The target was a putative serine/threonine protein phosphatase from Nitrobacteraceae.

Target sequence: MSLTYVIPDIHGRFDLLSEALHGIHAHAAGNGGTLVMLGDYVDKGPDSDKVIARLRRGMPAGWTFVPLKGNHDAMMISACRDPATMTRWLKRGGDAVVESYGGDPLGRIDIQDSQAV

Starting minibinder: MFEELSEERQRRIKRVARRYLRRYPAAVGDGEYTEEDEERVIELMASYPIFDREGELSVFPIPNQ

This is the structural model for those sequences.
Amino acid sequence: MSLTYVIPDIHGRFDLLSEALHGIHAHAAGNGGTLVMLGDYVDKGPDSDKVIARLRRGMPAGWTFVPLKGNHDAMMISACRDPATMTRWLKRGGDAVVESYGGDPLGRIDIQDSQAV
Amino acid sequence: MFEELSEERQRRIKRVARRYLRRYPAAVGDGEYTEEDEERVIELMASYPIFDREGELSVFPIPNQ
């Protein structure tokens, strides 16, 4: 019998995401399952870049992966599309996202990839 | 089981259960969730802890239908 595993807010904490995924795989014991991530993967914490990169790898065979979009994820996507919202996003934790990607033009490619979450 | 948890853990579980039901409508067949749905999910989340880092992050397994 497979289960649904729910991960709440991550906010750039790659250390916590890594521990949670390890625990989920150990609990499932090779049976697979459904992973529902509630969103809010980015902003505030130090490793938004690593969190997004991990999410893009997905889950192995036998898993259903449901990465939902939270408020901070939507705010980041808006900031990338509409400059008028950029200042608001940066003040609400988006500055940590920019710092995690190194804060340069090449980091923009990684930020645009995270919009696909 | 839920009633035996600390007030802090009870509040965390309620918050996560509400977000789960609100953001993932497939959990109840794509309709609006009821108070009964919320109570059921809360009890399930309280019953199946696999990772619970107090004040940081918790993971909640829920049985599939």

Every structure and outcome I describe came from computation, and nothing was measured.

## Round 1: M45A and E56M

For this binder, M45A with E56M was predicted to be binding-neutral, so the starting design remained the current lead. Alanine gave up Met45's contact with target Val6. Met56 still lay against target Leu16 but, being uncharged, lost Glu56's salt bridge to target Arg13. New packing by binder Phe60 and Pro61 may have compensated.

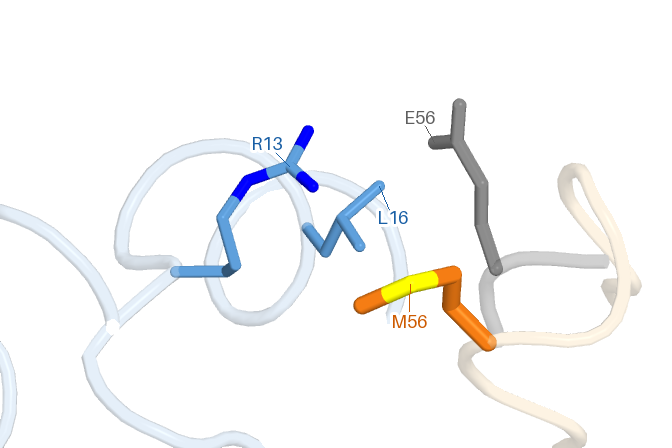
E56M beside target Arg13 and Leu16, with the old side chain gray, the new one orange and target residues blue. Here and below, any dashes link polar atoms that lie close in one sampled model; the description keeps to bonds found in a majority of the models.

## Round 2: I50F and E56P

If I had to sum up the prediction for I50F with E56P in a word, it'd be neutral, and neither was kept. Binder Ile50, in a loop, had touched target Tyr5, Ile24 and His27, whereas phenylalanine reached only His27. The salt bridges to target Arg13 and Glu19 also went. The contacts left unexplained why these losses cost so little.

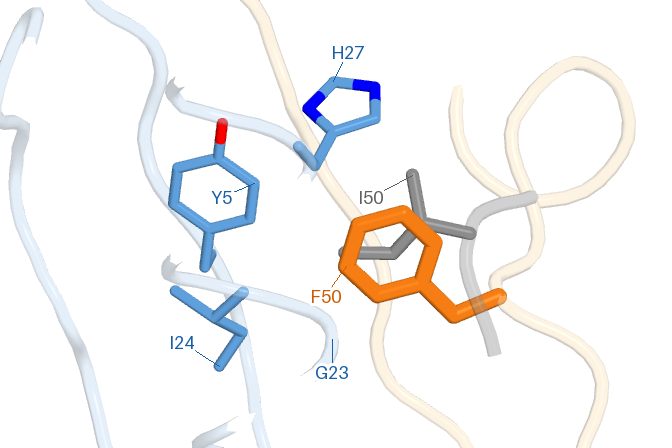
I50F with target Tyr5, Gly23, Ile24 and His27.

## Round 3: E4S and E54G

Modelled engagement of the target by the E4S and E54G variant persisted unchanged, and the current lead stayed. Neither loop position made lasting contact with the target before or after, which probably made both negative charges dispensable.

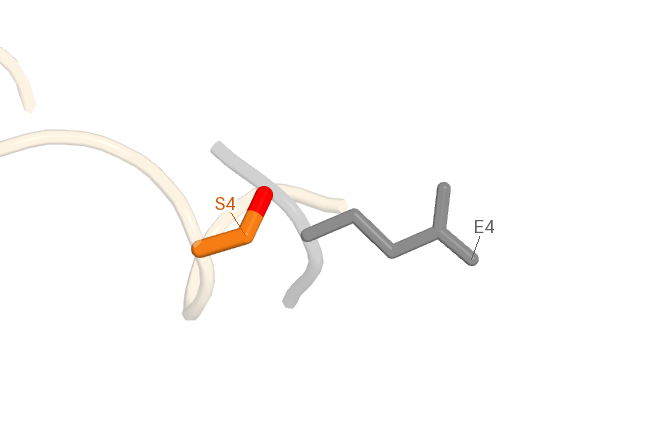
E4S, with no target residue near enough to draw.

## Round 4: E54S and F60Y

With E54S and F60Y on the binder, predicted affinity increased, and this became the current lead. Ser54 made no steady contact. In the binder's strand, Tyr60 kept the backbone hydrogen bond to target Val6 and added packing on target Pro8, while binder Ile62 gained target Thr4. I suspected the tyrosine's extra reach, but the two mutations were never tested apart.

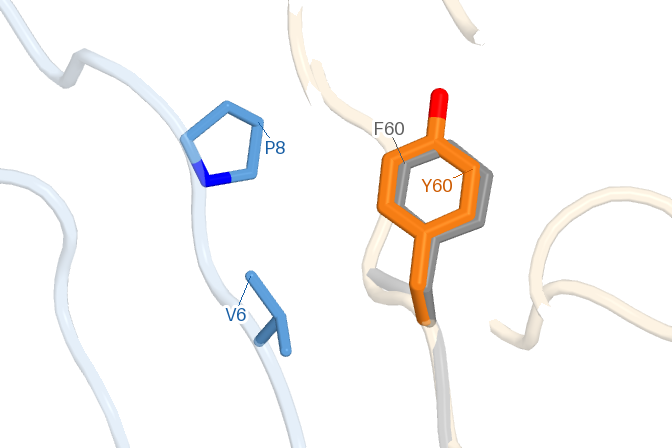
F60Y with target Val6 and Pro8.

## Round 5: D52T

D52T was predicted to help binding and joined the current lead. The loop's aspartate had made no stable contact, but threonine settled against target Leu16 and Glu19, and binder Arg53 gained a backbone hydrogen bond with that glutamate. Threonine plausibly offered the leucine a methyl group while removing a negative charge near an acidic neighbor.

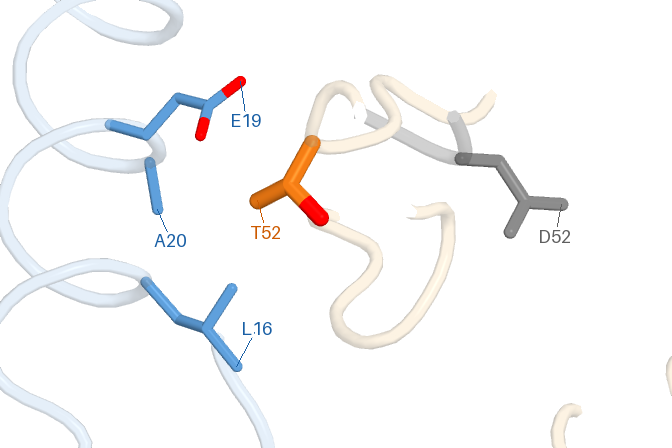
D52T with target Leu16, Glu19 and Ala20, the old binder laid onto the new pose.

## Round 6: L57F and I62L

My word for L57F with I62L, as modelled, would be worse, and both were dropped. In the binder's loop, Phe57 kept leucine's contacts with target Ile7, Pro8, Ile10 and Leu16 and added Ala20. In its strand, Leu62 kept the backbone bond to target Thr4 but stopped packing against it. Crowding at 57 or the loss of a strand-favoring, beta-branched residue at 62 could have been responsible.

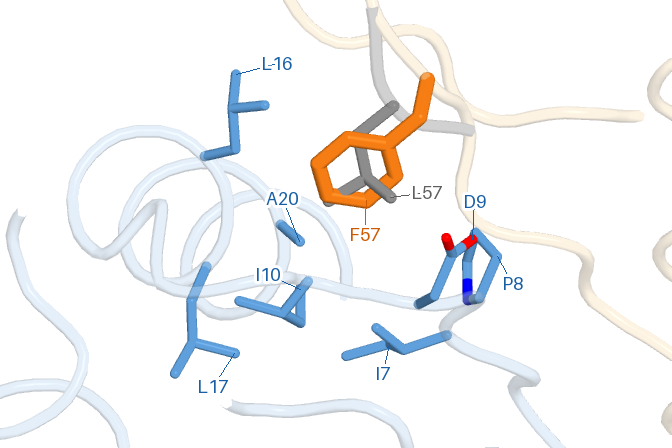
L57F among target residues including Ile7, Pro8, Ile10, Leu16 and Ala20.

## Round 7: Y20F and R23Q

Computed engagement by the Y20F and R23Q variant waned sharply, and it was discarded. On the binder's first helix, Phe20 preserved tyrosine's contacts with target Val6, Val36 and Leu38. Binder Arg23 had held target Asp40 by a salt bridge and the Leu38 backbone by a hydrogen bond. The shorter, neutral glutamine bonded to the backbone of target Lys69 instead, making it the likelier cause.

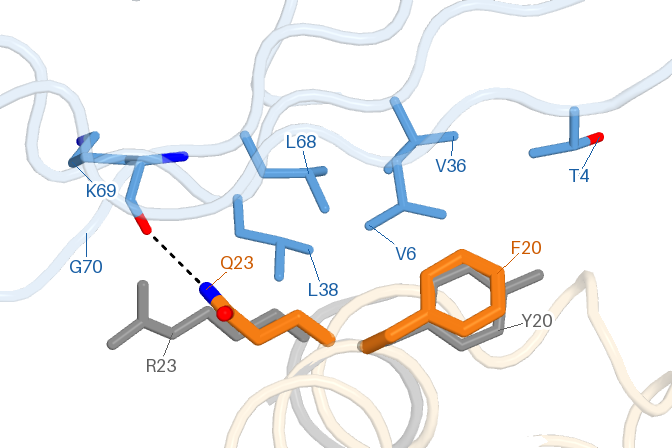
Y20F and R23Q with target residues including Val6, Val36, Leu38 and Lys69.

## Round 8: I62Y

With I62Y on the binder, predicted affinity fell far below that of the current lead. Tyrosine held on to target Thr4 but lost isoleucine's packing on Val6. Nearby, binder Asn64 lost its contact with target Leu3 and its bond to the Thr4 backbone. The bulky ring apparently unsettled this end of the strand.

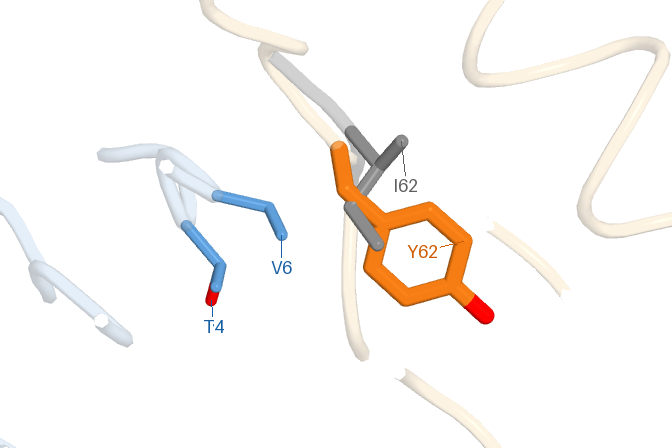
I62Y with target Thr4 and Val6.

## Round 9: Y20F and Y48P

Together, Y20F and Y48P helped predicted binding, and both entered the current lead. Binder Phe20 covered target Val6, Val36 and Leu38 as before, so that greasy patch seemed not to need a hydroxyl. Position 48 made no steady contact either way, but binder Ile50 gained packing on target Gly23 and Ile24. Proline may have stiffened the loop usefully, though I couldn't credit either mutation alone.

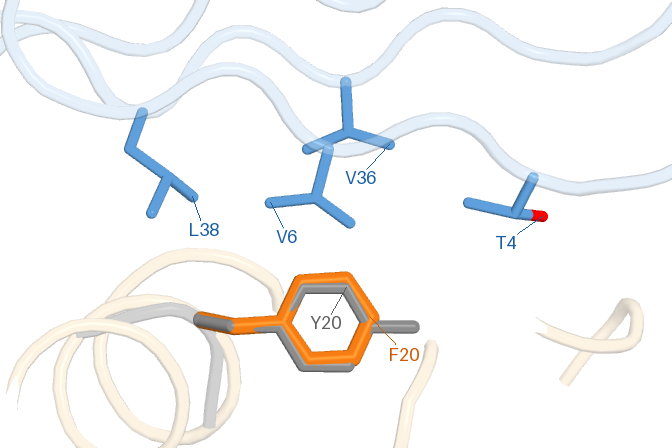
Y20F with target Thr4, Val6, Val36 and Leu38.

## Round 10: R23S and Y60I

Summing up the prediction for R23S with Y60I, I'd say far worse, and neither survived. The binder could not be placed reliably, so I had no new contacts to interpret. The mutations had removed both the arginine that reached target Asp40 and the ring that rested on target Pro8.

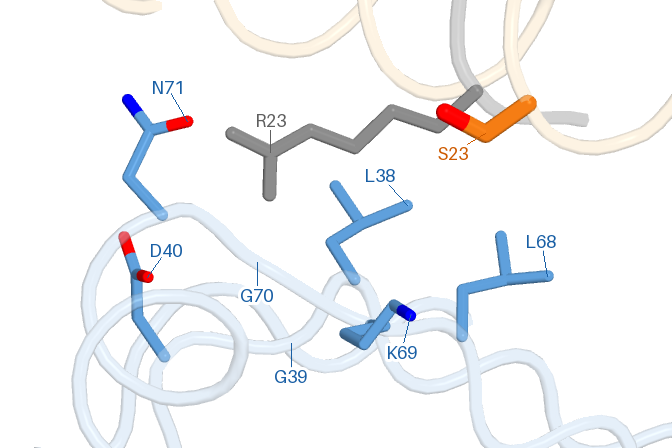
R23S with target residues including Leu38, Asp40 and Lys69.

## Round 11: R19K

Predicted engagement by the R19K variant held about steady, and the current lead kept its arginine. On the first helix, lysine maintained the salt bridge to target Asp9 and added one to Asp40. Either positive side chain seemed to suit this acidic patch.

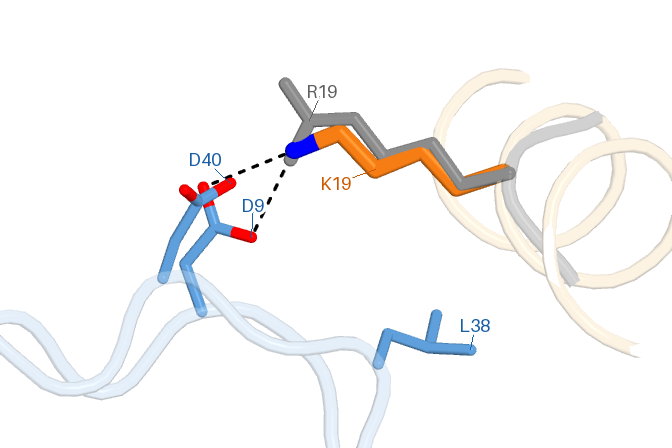
R19K with target Asp9, Leu38 and Asp40.

## Round 12: F20L and L57Q

With F20L and L57Q, expected affinity dropped steeply relative to the current lead. The smaller binder Leu20 no longer reached target Val36. Binder Gln57 gained a hydrogen bond to the backbone of target Asp9 but lost Ile10, and binder Arg23 lost its salt bridge. Both mutations thinned the hydrophobic packing, which a new polar bond probably could not repay.

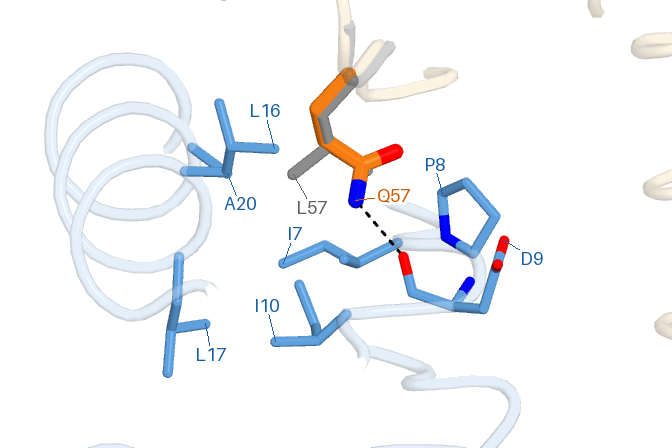
L57Q among target residues including Pro8, Asp9, Ile10 and Leu16.

## Round 13: I50V and E56Q

For this binder, I50V with E56Q hindered modelled binding and was set aside. Valine, just one carbon smaller, lost Ile50's hold on target Tyr5, Gly23, Ile24 and His27. Binder Gln56 stayed on target Leu16 but exchanged the salt bridge to Arg13 for a hydrogen bond. Either loss could have contributed.

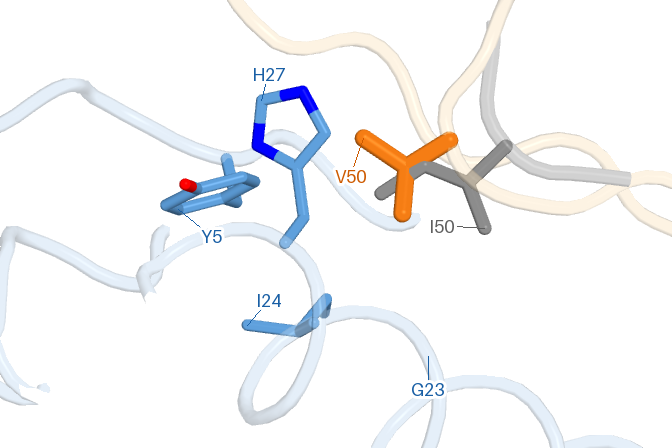
I50V with target Tyr5, Gly23, Ile24 and His27.

## Round 14: R19Y

My short verdict on R19Y, as computed, would be much worse, and the arginine stayed. Tyrosine leaned on target Leu38 but could not replace the salt bridge to Asp9. Binder Arg23 also let go of target Leu38 and Asp40. Set beside the lysine result, this suggested that position 19 needed a positive charge.

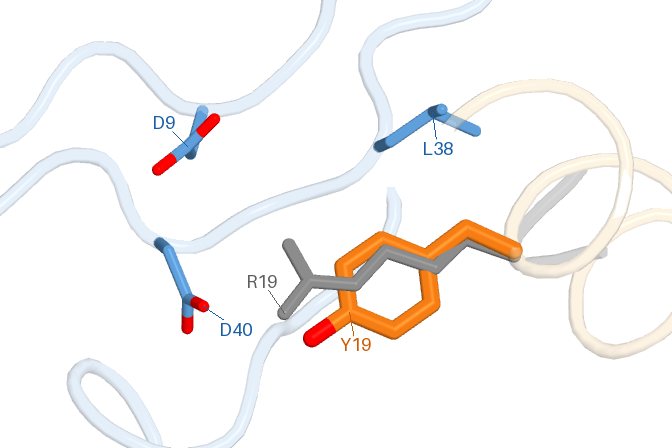
R19Y with target Asp9, Leu38 and Asp40.

## Round 15: Q65D

Engagement by the Q65D variant was predicted to wane, so it went no further. The binder's terminal glutamine had only grazed target Thr4, and aspartate found no steady partner. Binder Ile62 also slipped off target Val6, though such small changes offered only a partial explanation.

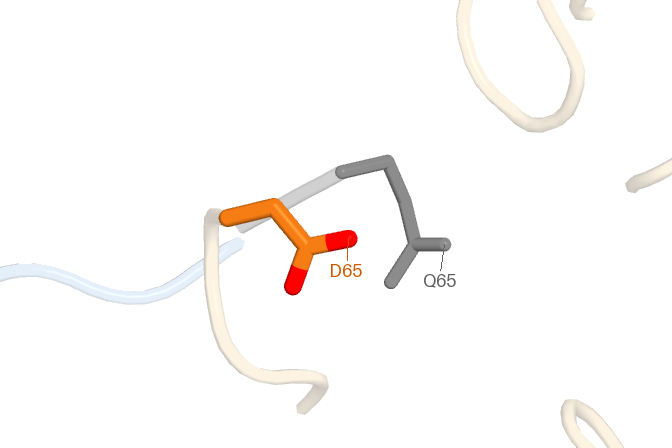
Q65D, the old binder laid onto the new pose, with no target residue near enough to draw.

## Round 16: R15K and I50E

With R15K and I50E, computed affinity decreased relative to the current lead. On the first helix, lysine lost Arg15's salt bridge to target Asp9. Binder Glu50 left the patch around target Ile24 and His27, plausibly because a charge suited it poorly. Binder Phe51 moved onto that patch, apparently without making up for the losses.

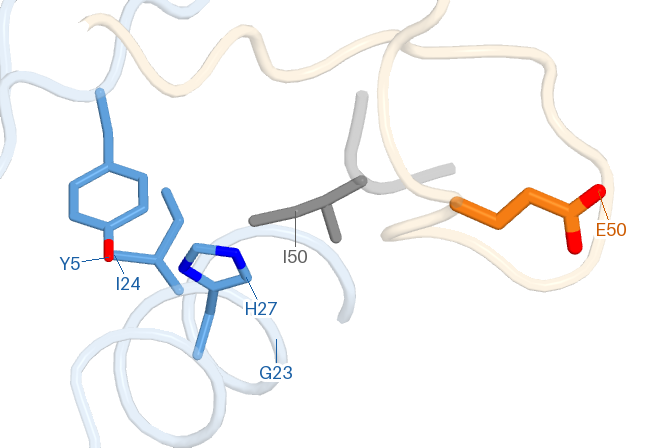
I50E with target Tyr5, Gly23, Ile24 and His27.

## Round 17: Y60V

Y60V was predicted to hinder binding severely and was rejected. Valine preserved the backbone bond to target Val6 but fell short of Pro8. Farther away, binder Arg23, Tyr24 and Met45 lost contacts with target Asp40, Leu68 and Val6, respectively. I inferred that the large ring had helped seat the helices as well as the strand.

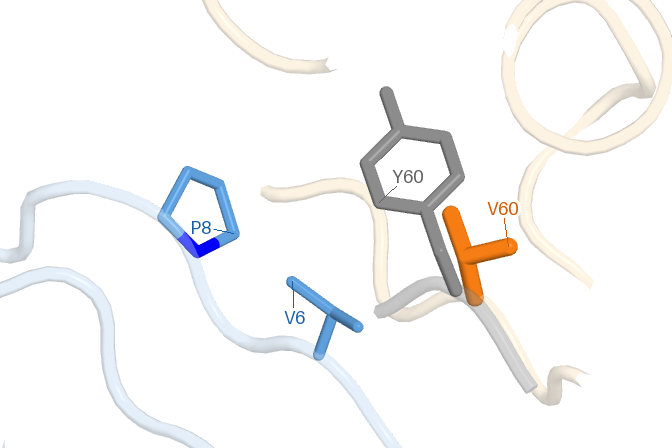
Y60V with target Val6 and Pro8.

## Round 18: R19K and E56P

In a word, the prediction for R19K with E56P was worse, and the current lead stood. Binder Lys19 again bridged target Asp9 and Asp40, while Pro56 lost target Arg13 and merely brushed Leu16. Since R19K alone had been neutral, proline was the likely cause. It had been tolerated in round 2, so its cost seemed to depend on the surrounding sequence.

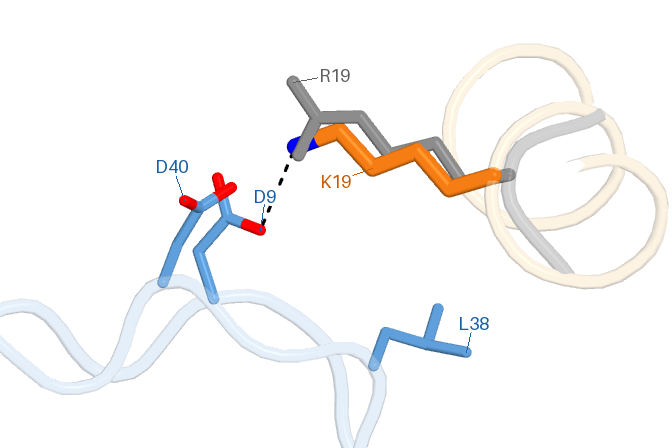
R19K with target Asp9, Leu38 and Asp40.

## Round 19: T52D and E56S

Modelled engagement by the T52D and E56S variant weakened greatly, and neither mutation was adopted. Restoring aspartate at binder position 52 erased threonine's packing on target Leu16 and Glu19, undoing the contacts gained in round 5. The short binder Ser56 only skimmed target Arg13 and Leu16, which may have deepened the loss.

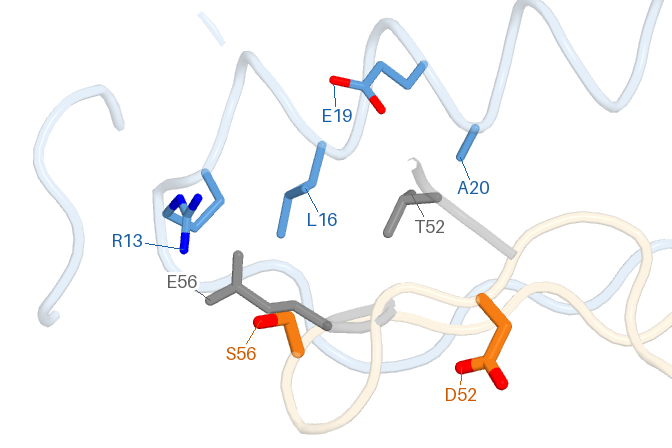
E56S and T52D with target Arg13, Leu16, Glu19 and Ala20.

## What the predictions favored

The best design came from round 9 and carried Y20F, Y48P, D52T, E54S and F60Y. It was predicted to bind far better than the start, with a confidently modelled interface.

Final sequence: MFEELSEERQRRIKRVARRFLRRYPAAVGDGEYTEEDEERVIELMASPPIFTRSGELSVYPIPNQ

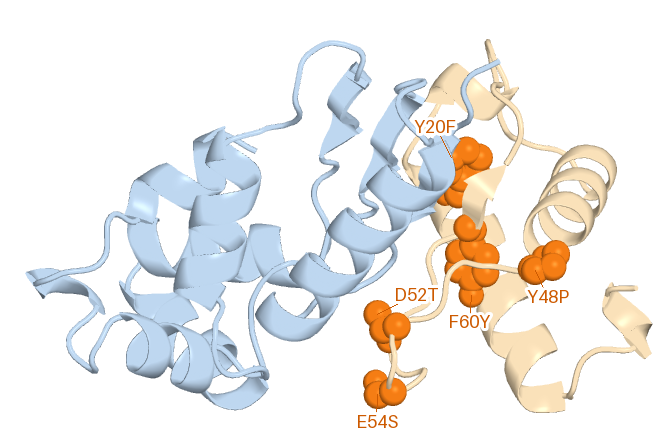
The whole final complex, target pale blue and binder pale orange, with side chains that differ from the start as orange spheres.

The predictions favored a binder strand paired, backbone to backbone, with target Thr4 and Val6. That strand did best with an aromatic ring at 60, where tyrosine reached target Pro8, and isoleucine at 62, followed by hydrogen bonds from binder Asn64.

Along the first helix, they favored positive charges facing target Asp9 and Asp40: arginine at 15 and 23, and arginine or lysine at 19. Beside these, the rings of binder Phe20 and Tyr24 covered the hydrophobic surface around target Val36.

In the binder's loop, the preferred set was hydrophobic Ile50, Leu57 and Val59, with uncharged Thr52 against target Leu16 and Glu19. Binder Glu56, paired with target Arg13, appeared more useful in later designs than at the start.

The clearest things to avoid, from single mutations, were tyrosine at binder positions 19 or 62, valine at 60 and aspartate at 65. Less certainly, since these came in pairs, the predictions also disfavored removing Arg23, shrinking the side chains at 20 or 50, placing acids at 50 or 52, and making 57 polar or bulkier.